Improving a minibinder against a bacterial acetyltransferase

The target is an acetyltransferase from Gammaproteobacteria, and the sequence used here may be just one domain of it. Its binding site combines helices, strands and the loops around them. The binder is a helical miniprotein of 93 residues. All structures and all shifts in binding described here come from computation, not experiment.

Target sequence: MLLVDAIYRTVLVAQQISAIGLFVDPMTPEVIPFYQQYDFLPTEQGDPSCLEMWLPIKTCIEVTNTLL

Starting binder: NNSSFKNLSKKQREKLKKLINAVFILFDLAAAIILSRMKSKKARKKFREEKKDEIKELREYVIETLEDAAENGESLEDAIDELEKEWIKILLN

This is the structural model for those sequences.
């Protein structure tokens, strides 16, 4: 599961350099529903050209613990 | 086998579209490892803007390459591996 692996790697990085969450920059709008399904949130409002989303580090940790 | 211009059935094209979206998610997540190490929104925005044109070109290249591989009966796994190498070059440049 590639998303879980990326979340896990973010948790590992957070232990070393204070990452605040997993940030994704979707290549197309067509994949946004995938990220929304996993509770990713937009990082901005009011800029329709900005597709950036994120999953806060606390949520990343929760997912890592739950899906193991 | 379909000898038409594209050689793929409607069902095969739907599967290919899902594969292409899965590849885009894979590529998003590879970049997310880098983006998530950047503590400021400004740094992430700069990274995105610097690579904007290359990402647009890669997105089109992913679609074309996987469609061509599927139509020609070539290994989709091998094509994805080569596309990942190109993506990594963009991310690390």
């Amino acid at each position: 599961m590639l998303l879980v692996d990326a979340i896990y790697r973010t948790v590992l990085v957070a232990q070393q350099i204070s990452a605040i969450g997993l940030f994704v920059d979707p290549m197309t709008p067509e994949v946004i529903p995938f990220y929304q399904q996993y509770d990713f949130l937009p990082t901005e409002q009011g800029d329709p050209s900005c597709l950036e989303m994120w999953l806060p580090i606390k949520t990343c940790i929760e997912v890592t613990n739950t899906l193991l | 086998n379909n000898s038409s211009f594209k050689n793929l059935s409607k069902k095969q094209r739907e599967k290919l579209k899902k594969l292409i979206n899965a590849v885009f998610i894979l590529f998003d997540l590879a970049a997310a490892i880098i983006l998530s190490r950047m503590k400021s929104k400004k740094a992430r925005k700069k990274f995105r803007e610097e690579k904007k044109d290359e990402i647009k070109e890669l997105r089109e290249y992913v679609i074309e390459t996987l469609e061509d591989a599927a139509e020609n009966g070539e290994s989709l796994e091998d094509a994805i591996d080569e596309l990942e190498k190109e993506w990594i070059k963009i991310l690390l440049n």

The binder's first helix lies across the site, its second helix adds charged side chains, and its third contributes W87. Each round alters the template, the best design so far, and is compared with it. Changes are always in the binder, and residues of the other chain are marked as the target's.

Round 1 tries L26->F + D28->E + S36->H + R37->Y, all in the first helix. L26 touches target L2, and R37 touches target I17. D28 hydrogen bonds to the target's Y35 and M27 backbone, while S36 bonds to the backbone of target F23. By the model, the variant is far less likely to bind, and it has no reliable placement. Larger side chains at 28 and 36 may disrupt short hydrogen bonds, but no single change can be blamed.

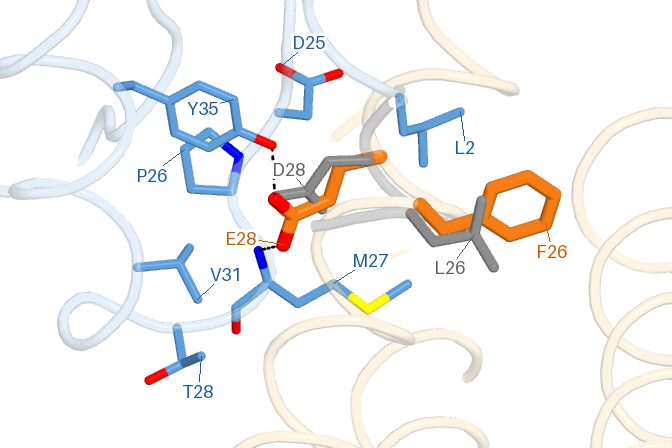
D28->E and L26->F near target L2, P26, M27 and Y35, with old side chains gray, new ones orange and target residues blue. In every panel, a dashed line is a polar contact in that particular model; the discussion ignores those that don't recur across predictions.

Round 2 makes R44->K in the second helix, where the arginine rests against target F23 and forms a salt bridge with target E52. Binding becomes much less likely in the model, which finds no convincing pose. Lysine keeps the charge, so the site probably also needs arginine's reach or its flat guanidinium group.

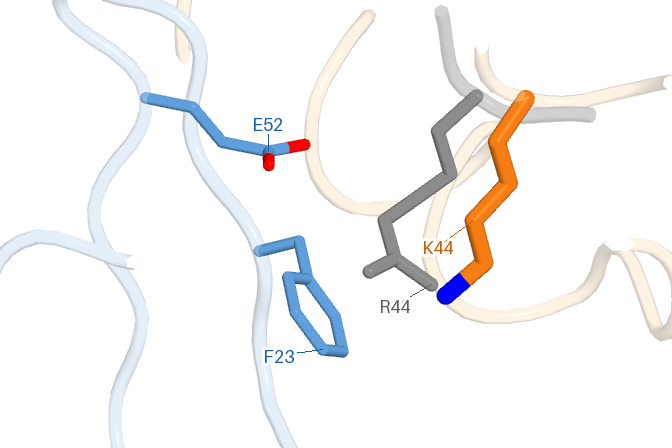
R44->K beside target F23 and E52.

Round 3 tests F24->W in the first helix, where the phenylalanine lies against target M27 and T28. The model rates this design far more likely to bind. Tryptophan keeps both partners and also reaches target V31, so its larger ring probably covers the patch more fully. Nearby contacts rearrange: binder A22, I25 and L26 now meet target L3, while binder L29 leaves it and the contacts with target L2 lapse. W24 enters the template.

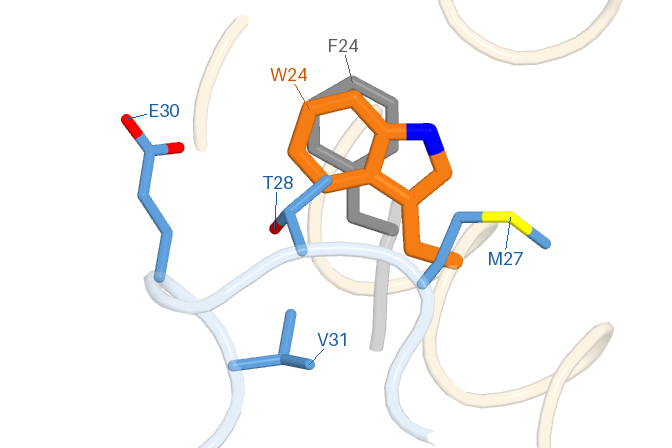
F24->W with target M27, T28, E30 and V31.

Round 4 applies R44->E to the arginine that meets target F23 and E52. The result is much less likely to bind, by the model, and cannot be placed with confidence. A negative charge facing target E52 would be expected to turn attraction into repulsion.

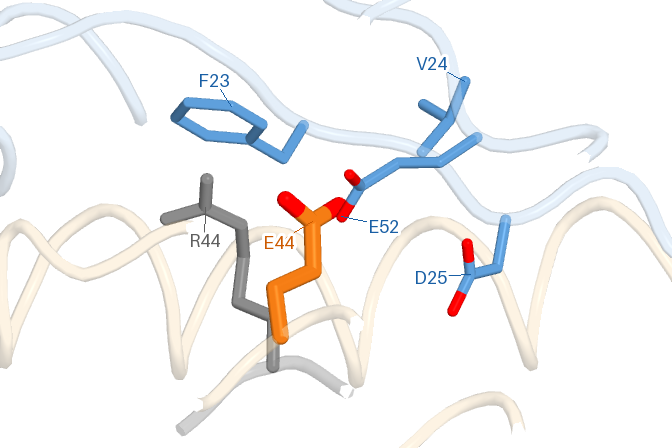
R44->E near target F23, V24, D25 and E52.

Round 5 combines I25->V + F27->T + L35->M + R44->H. In the first helix, I25 sits among target L3, V31, F34 and Y35, F27 touches target M27, and L35 only grazes target F23 through D25. R44 pairs with target E52. Predicted binding is far less likely, with no dependable pose. Smaller residues at 25 and 27 offer less nonpolar surface, and histidine is short and mostly uncharged, so several causes are plausible.

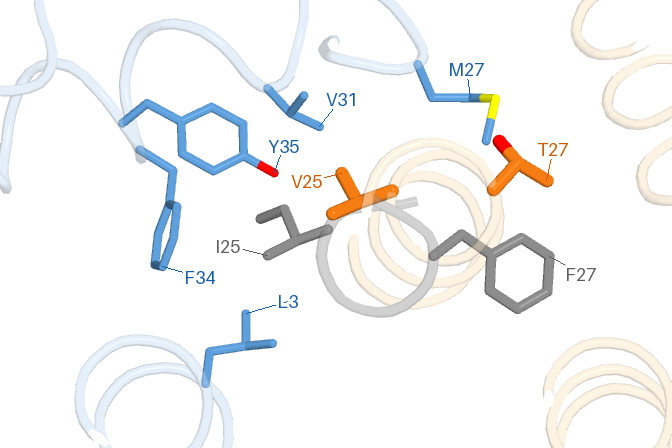
I25->V and F27->T with target L3, M27, V31, F34 and Y35.

Round 6 introduces N21->L in the first helix, where the asparagine touches target V31. By the model, this version is more likely to bind. The leucine lies against target E30 instead. It may cover the nonpolar stem of that glutamate, and leucine also favors a helix more than asparagine does. L21 is carried forward.

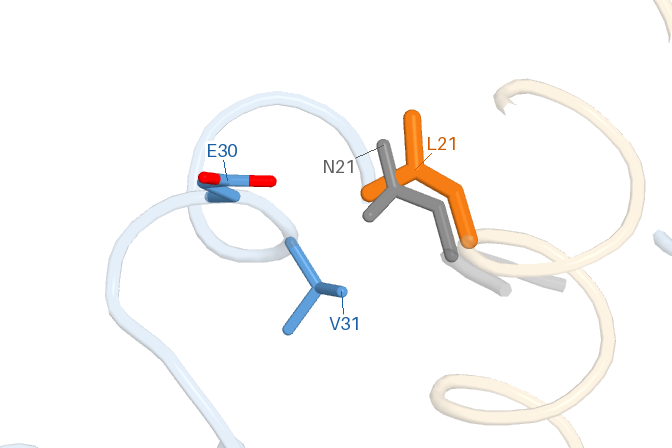
N21->L beside target E30 and V31.

Round 7 makes R59->K in the second helix, where the arginine contacts target M27 and T28. The modelled likelihood of binding is about the same. Lysine keeps only the M27 contact, which suggests that either long, positive side chain can serve here. The template retains R59.

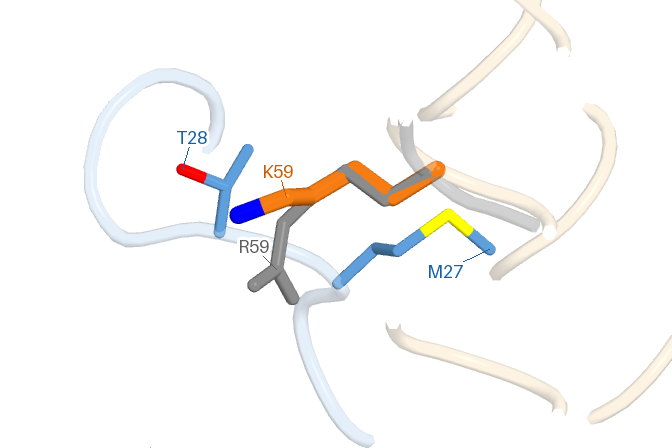
R59->K near target M27 and T28.

Round 8 brings together A22->S + A31->K + M38->F + R59->K. A22 touches target L3, and R59 touches target M27 and T28. Neither A31, in the first helix, nor M38, in the following loop, has a steady partner. The combination is more likely to bind, by the model. K31 forms a salt bridge with target D25, S22 and K59 keep the earlier contacts, and F38 still has none. Binder I33 also gains target T10, and binder L35 settles against target F23 and V24. The new salt bridge is a plausible cause, though it is never tested alone. All four changes join the template.

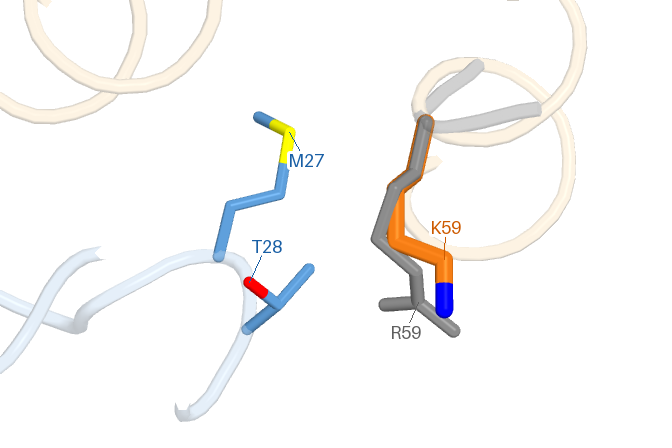
R59->K, one of this round's changes, with target M27 and T28.

Round 9 tries I25->T on the isoleucine surrounded by target L3, V31, F34 and Y35. The model finds binding far less likely and gives no trustworthy pose. Threonine is smaller and brings a hydroxyl, so it probably underfills this hydrophobic cluster while burying a polar group.

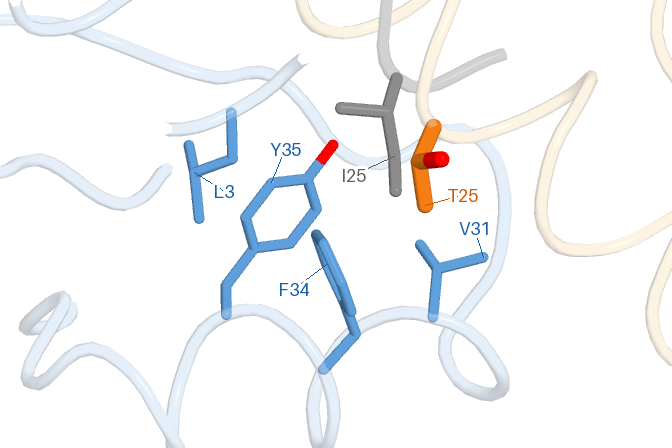
I25->T among target L3, V31, F34 and Y35.

Round 10 tests D28->E + L29->F + K39->Q + L58->S. D28 touches target V24 and P26 and hydrogen bonds to the target's Y35 and M27 backbone. L29 now lies along target A6, I7 and T10. K39, in the loop, just brushes target I20, as L58, in the second helix, does target M27. This variant is much less likely to bind, by the model, and its placement is uncertain. Glutamate may overshoot aspartate's partners, phenylalanine may crowd the interface, and serine may loosen the binder's fold, but these effects cannot be separated.

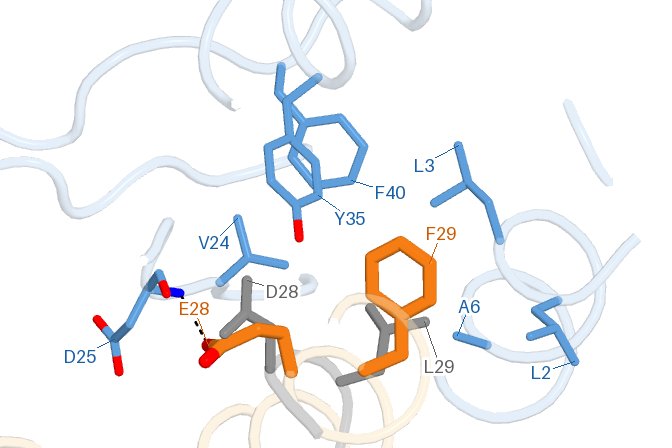
D28->E and L29->F near target L3, A6, V24, D25 and Y35.

Round 11 places K85->P in the third helix, at a lysine with no lasting target contact. The model judges the design less likely to bind. Proline makes no contact either, but binder W87 loses target M27, binder K59 loses target T28, and binder D28 loses target V24. New backbone hydrogen bonds from binder K31 and K59, and a contact from binder I55 to target M27, do not appear to compensate. Proline cannot donate a helical hydrogen bond, so it probably distorts the helix that carries W87.

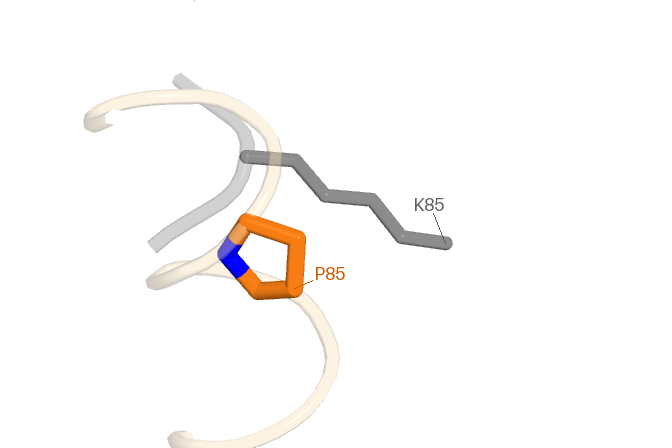
K85->P, with no target residue near enough to be drawn.

Round 12 combines L35->F + S36->F + K41->N + R44->Y. L35 rests on target F23, V24 and D25, and S36 hydrogen bonds with target S18 and the F23 backbone. In the second helix, K41 and R44 form salt bridges with target E44 and E52, respectively. Binding is far less likely by the model, and no credible pose emerges. Losing both charges while adding bulky rings beside the target's strand could each contribute.

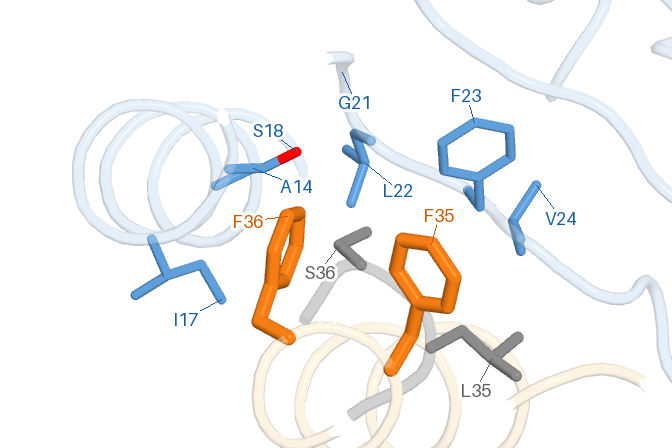
S36->F and L35->F near target I17, S18, L22, F23 and V24.

Round 13 makes L35->V alone, at the leucine lying over target F23, V24 and D25. The model makes this design far less likely to bind. Valine only skims target F23, and the first helix trades contacts: binder S22, I25 and L26 lose target L3, while binder L26 and L29 meet target L2. Valine seems too short to reach the strand as leucine does.

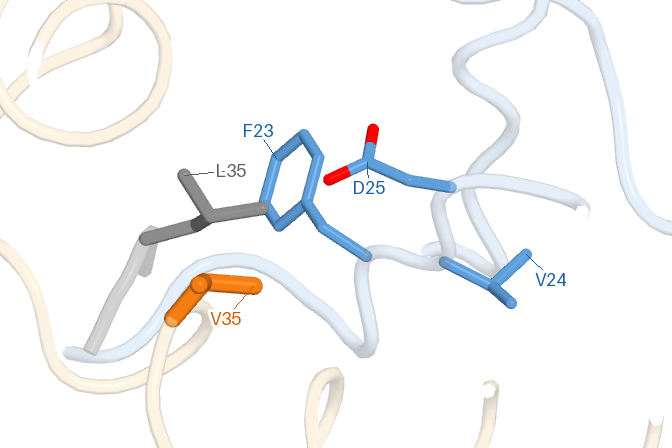
L35->V with target F23, V24 and D25.

Round 14 tries S36->Q, at the serine bonded to target S18 and the F23 backbone. By the model, binding is much less likely. The pose shifts, and glutamine lies against target R9, T10 and V13, hydrogen bonding to T10 and the A6 backbone. Binder I25 loses target L3 and Y35. The longer side chain probably cannot fit where serine does, and its new bonds come with a poorer overall fit.

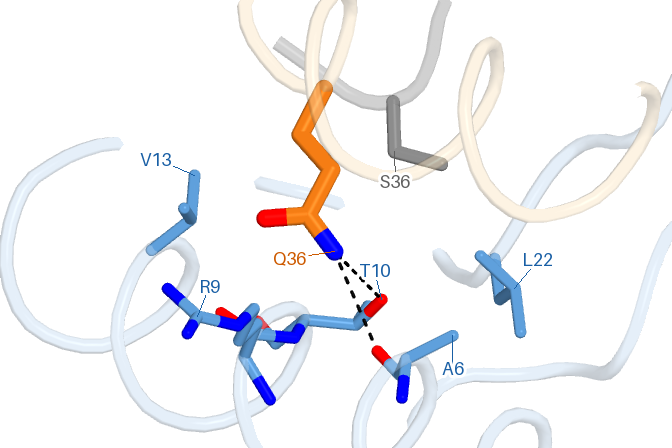
S36->Q near target A6, R9, T10, V13 and L22.

Round 15 returns to R44->K on the current template, where the arginine still meets target F23 and E52. The variant is far less likely to bind, by the model. A pose is obtained this time, but lysine holds no steady target contact, and binder S22, I25 and L26 lose target L3. This again suggests that positive charge alone cannot replace arginine's shape.

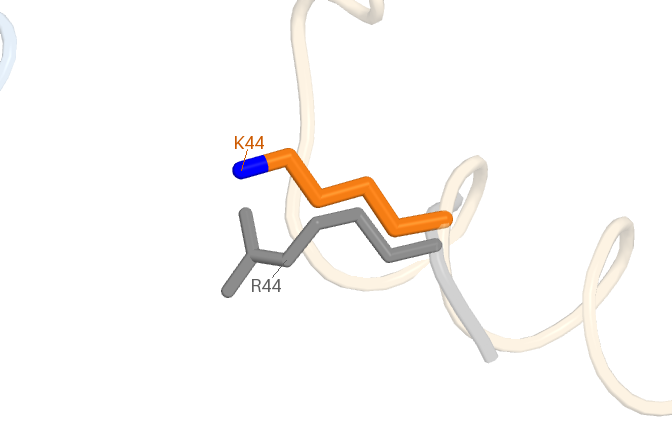
R44->K, with no target residue within drawing range.

Round 16 tests L35->A at the leucine covering target F23, V24 and D25. The modelled chance of binding falls steeply, and no firm pose is found. Alanine, shorter even than valine, presumably leaves a gap over the strand.

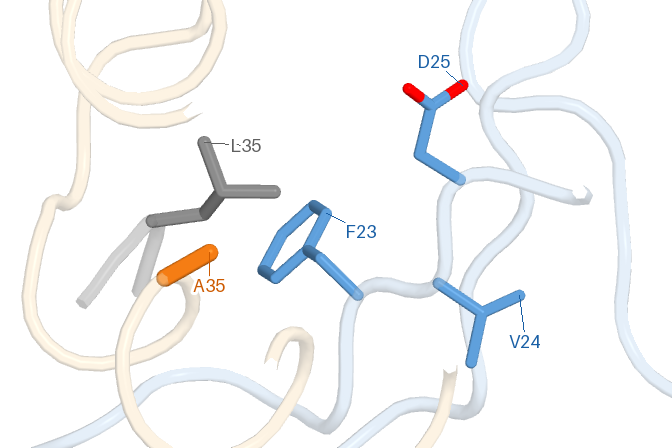
L35->A beside target F23, V24 and D25.

Round 17 makes L29->F by itself, where the leucine touches target A6, I7 and T10. The design is far less likely to bind, by the model. The ring keeps target I7 and T10, loses A6, and reaches F34 and Y35. These contacts look suitable and do not explain the result, although the rigid ring may strain the fit.

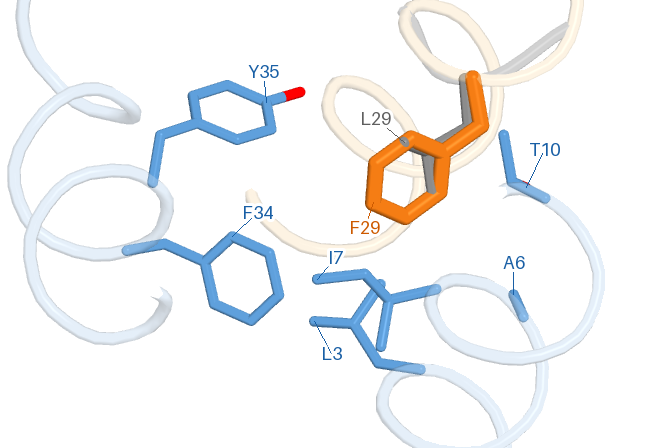
L29->F among target L3, A6, I7, T10, F34 and Y35.

The best design overall comes from round 8 and carries N21->L + A22->S + F24->W + A31->K + M38->F + R59->K. By the model, it is far more likely to bind than the starting design, and its interface is predicted with confidence.

Final binder: NNSSFKNLSKKQREKLKKLILSVWILFDLAKAIILSRFKSKKARKKFREEKKDEIKELKEYVIETLEDAAENGESLEDAIDELEKEWIKILLN

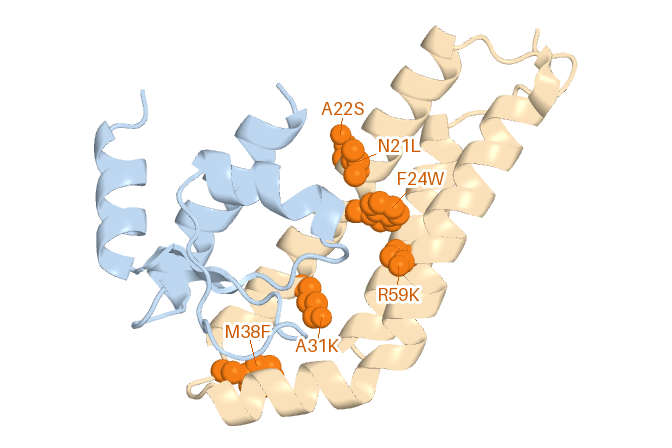
The final complex, with the target pale blue, the binder pale orange and side chains that differ from the start as orange spheres.

Against this target, the predictions favor a helix with closely fitted nonpolar side chains. On the binder, that means tryptophan at 24 over target M27, T28 and V31, isoleucine at 25 in the cluster around target F34 and Y35, and leucines at 21, 29 and 35. They favor a small serine at 36 beside the target's strand and arginine specifically at 44, facing target F23 and E52. The best model also uses binder D28 for hydrogen bonds and binder K31, K41 and R48 against the target's acidic residues, though none of these is tested alone. Position 59 accepts arginine or lysine. The predictions argue against a small polar residue at 25, shorter side chains at 35, more bulk at 29 or 36, any replacement tried at 44, and proline in the helix that supports binder W87.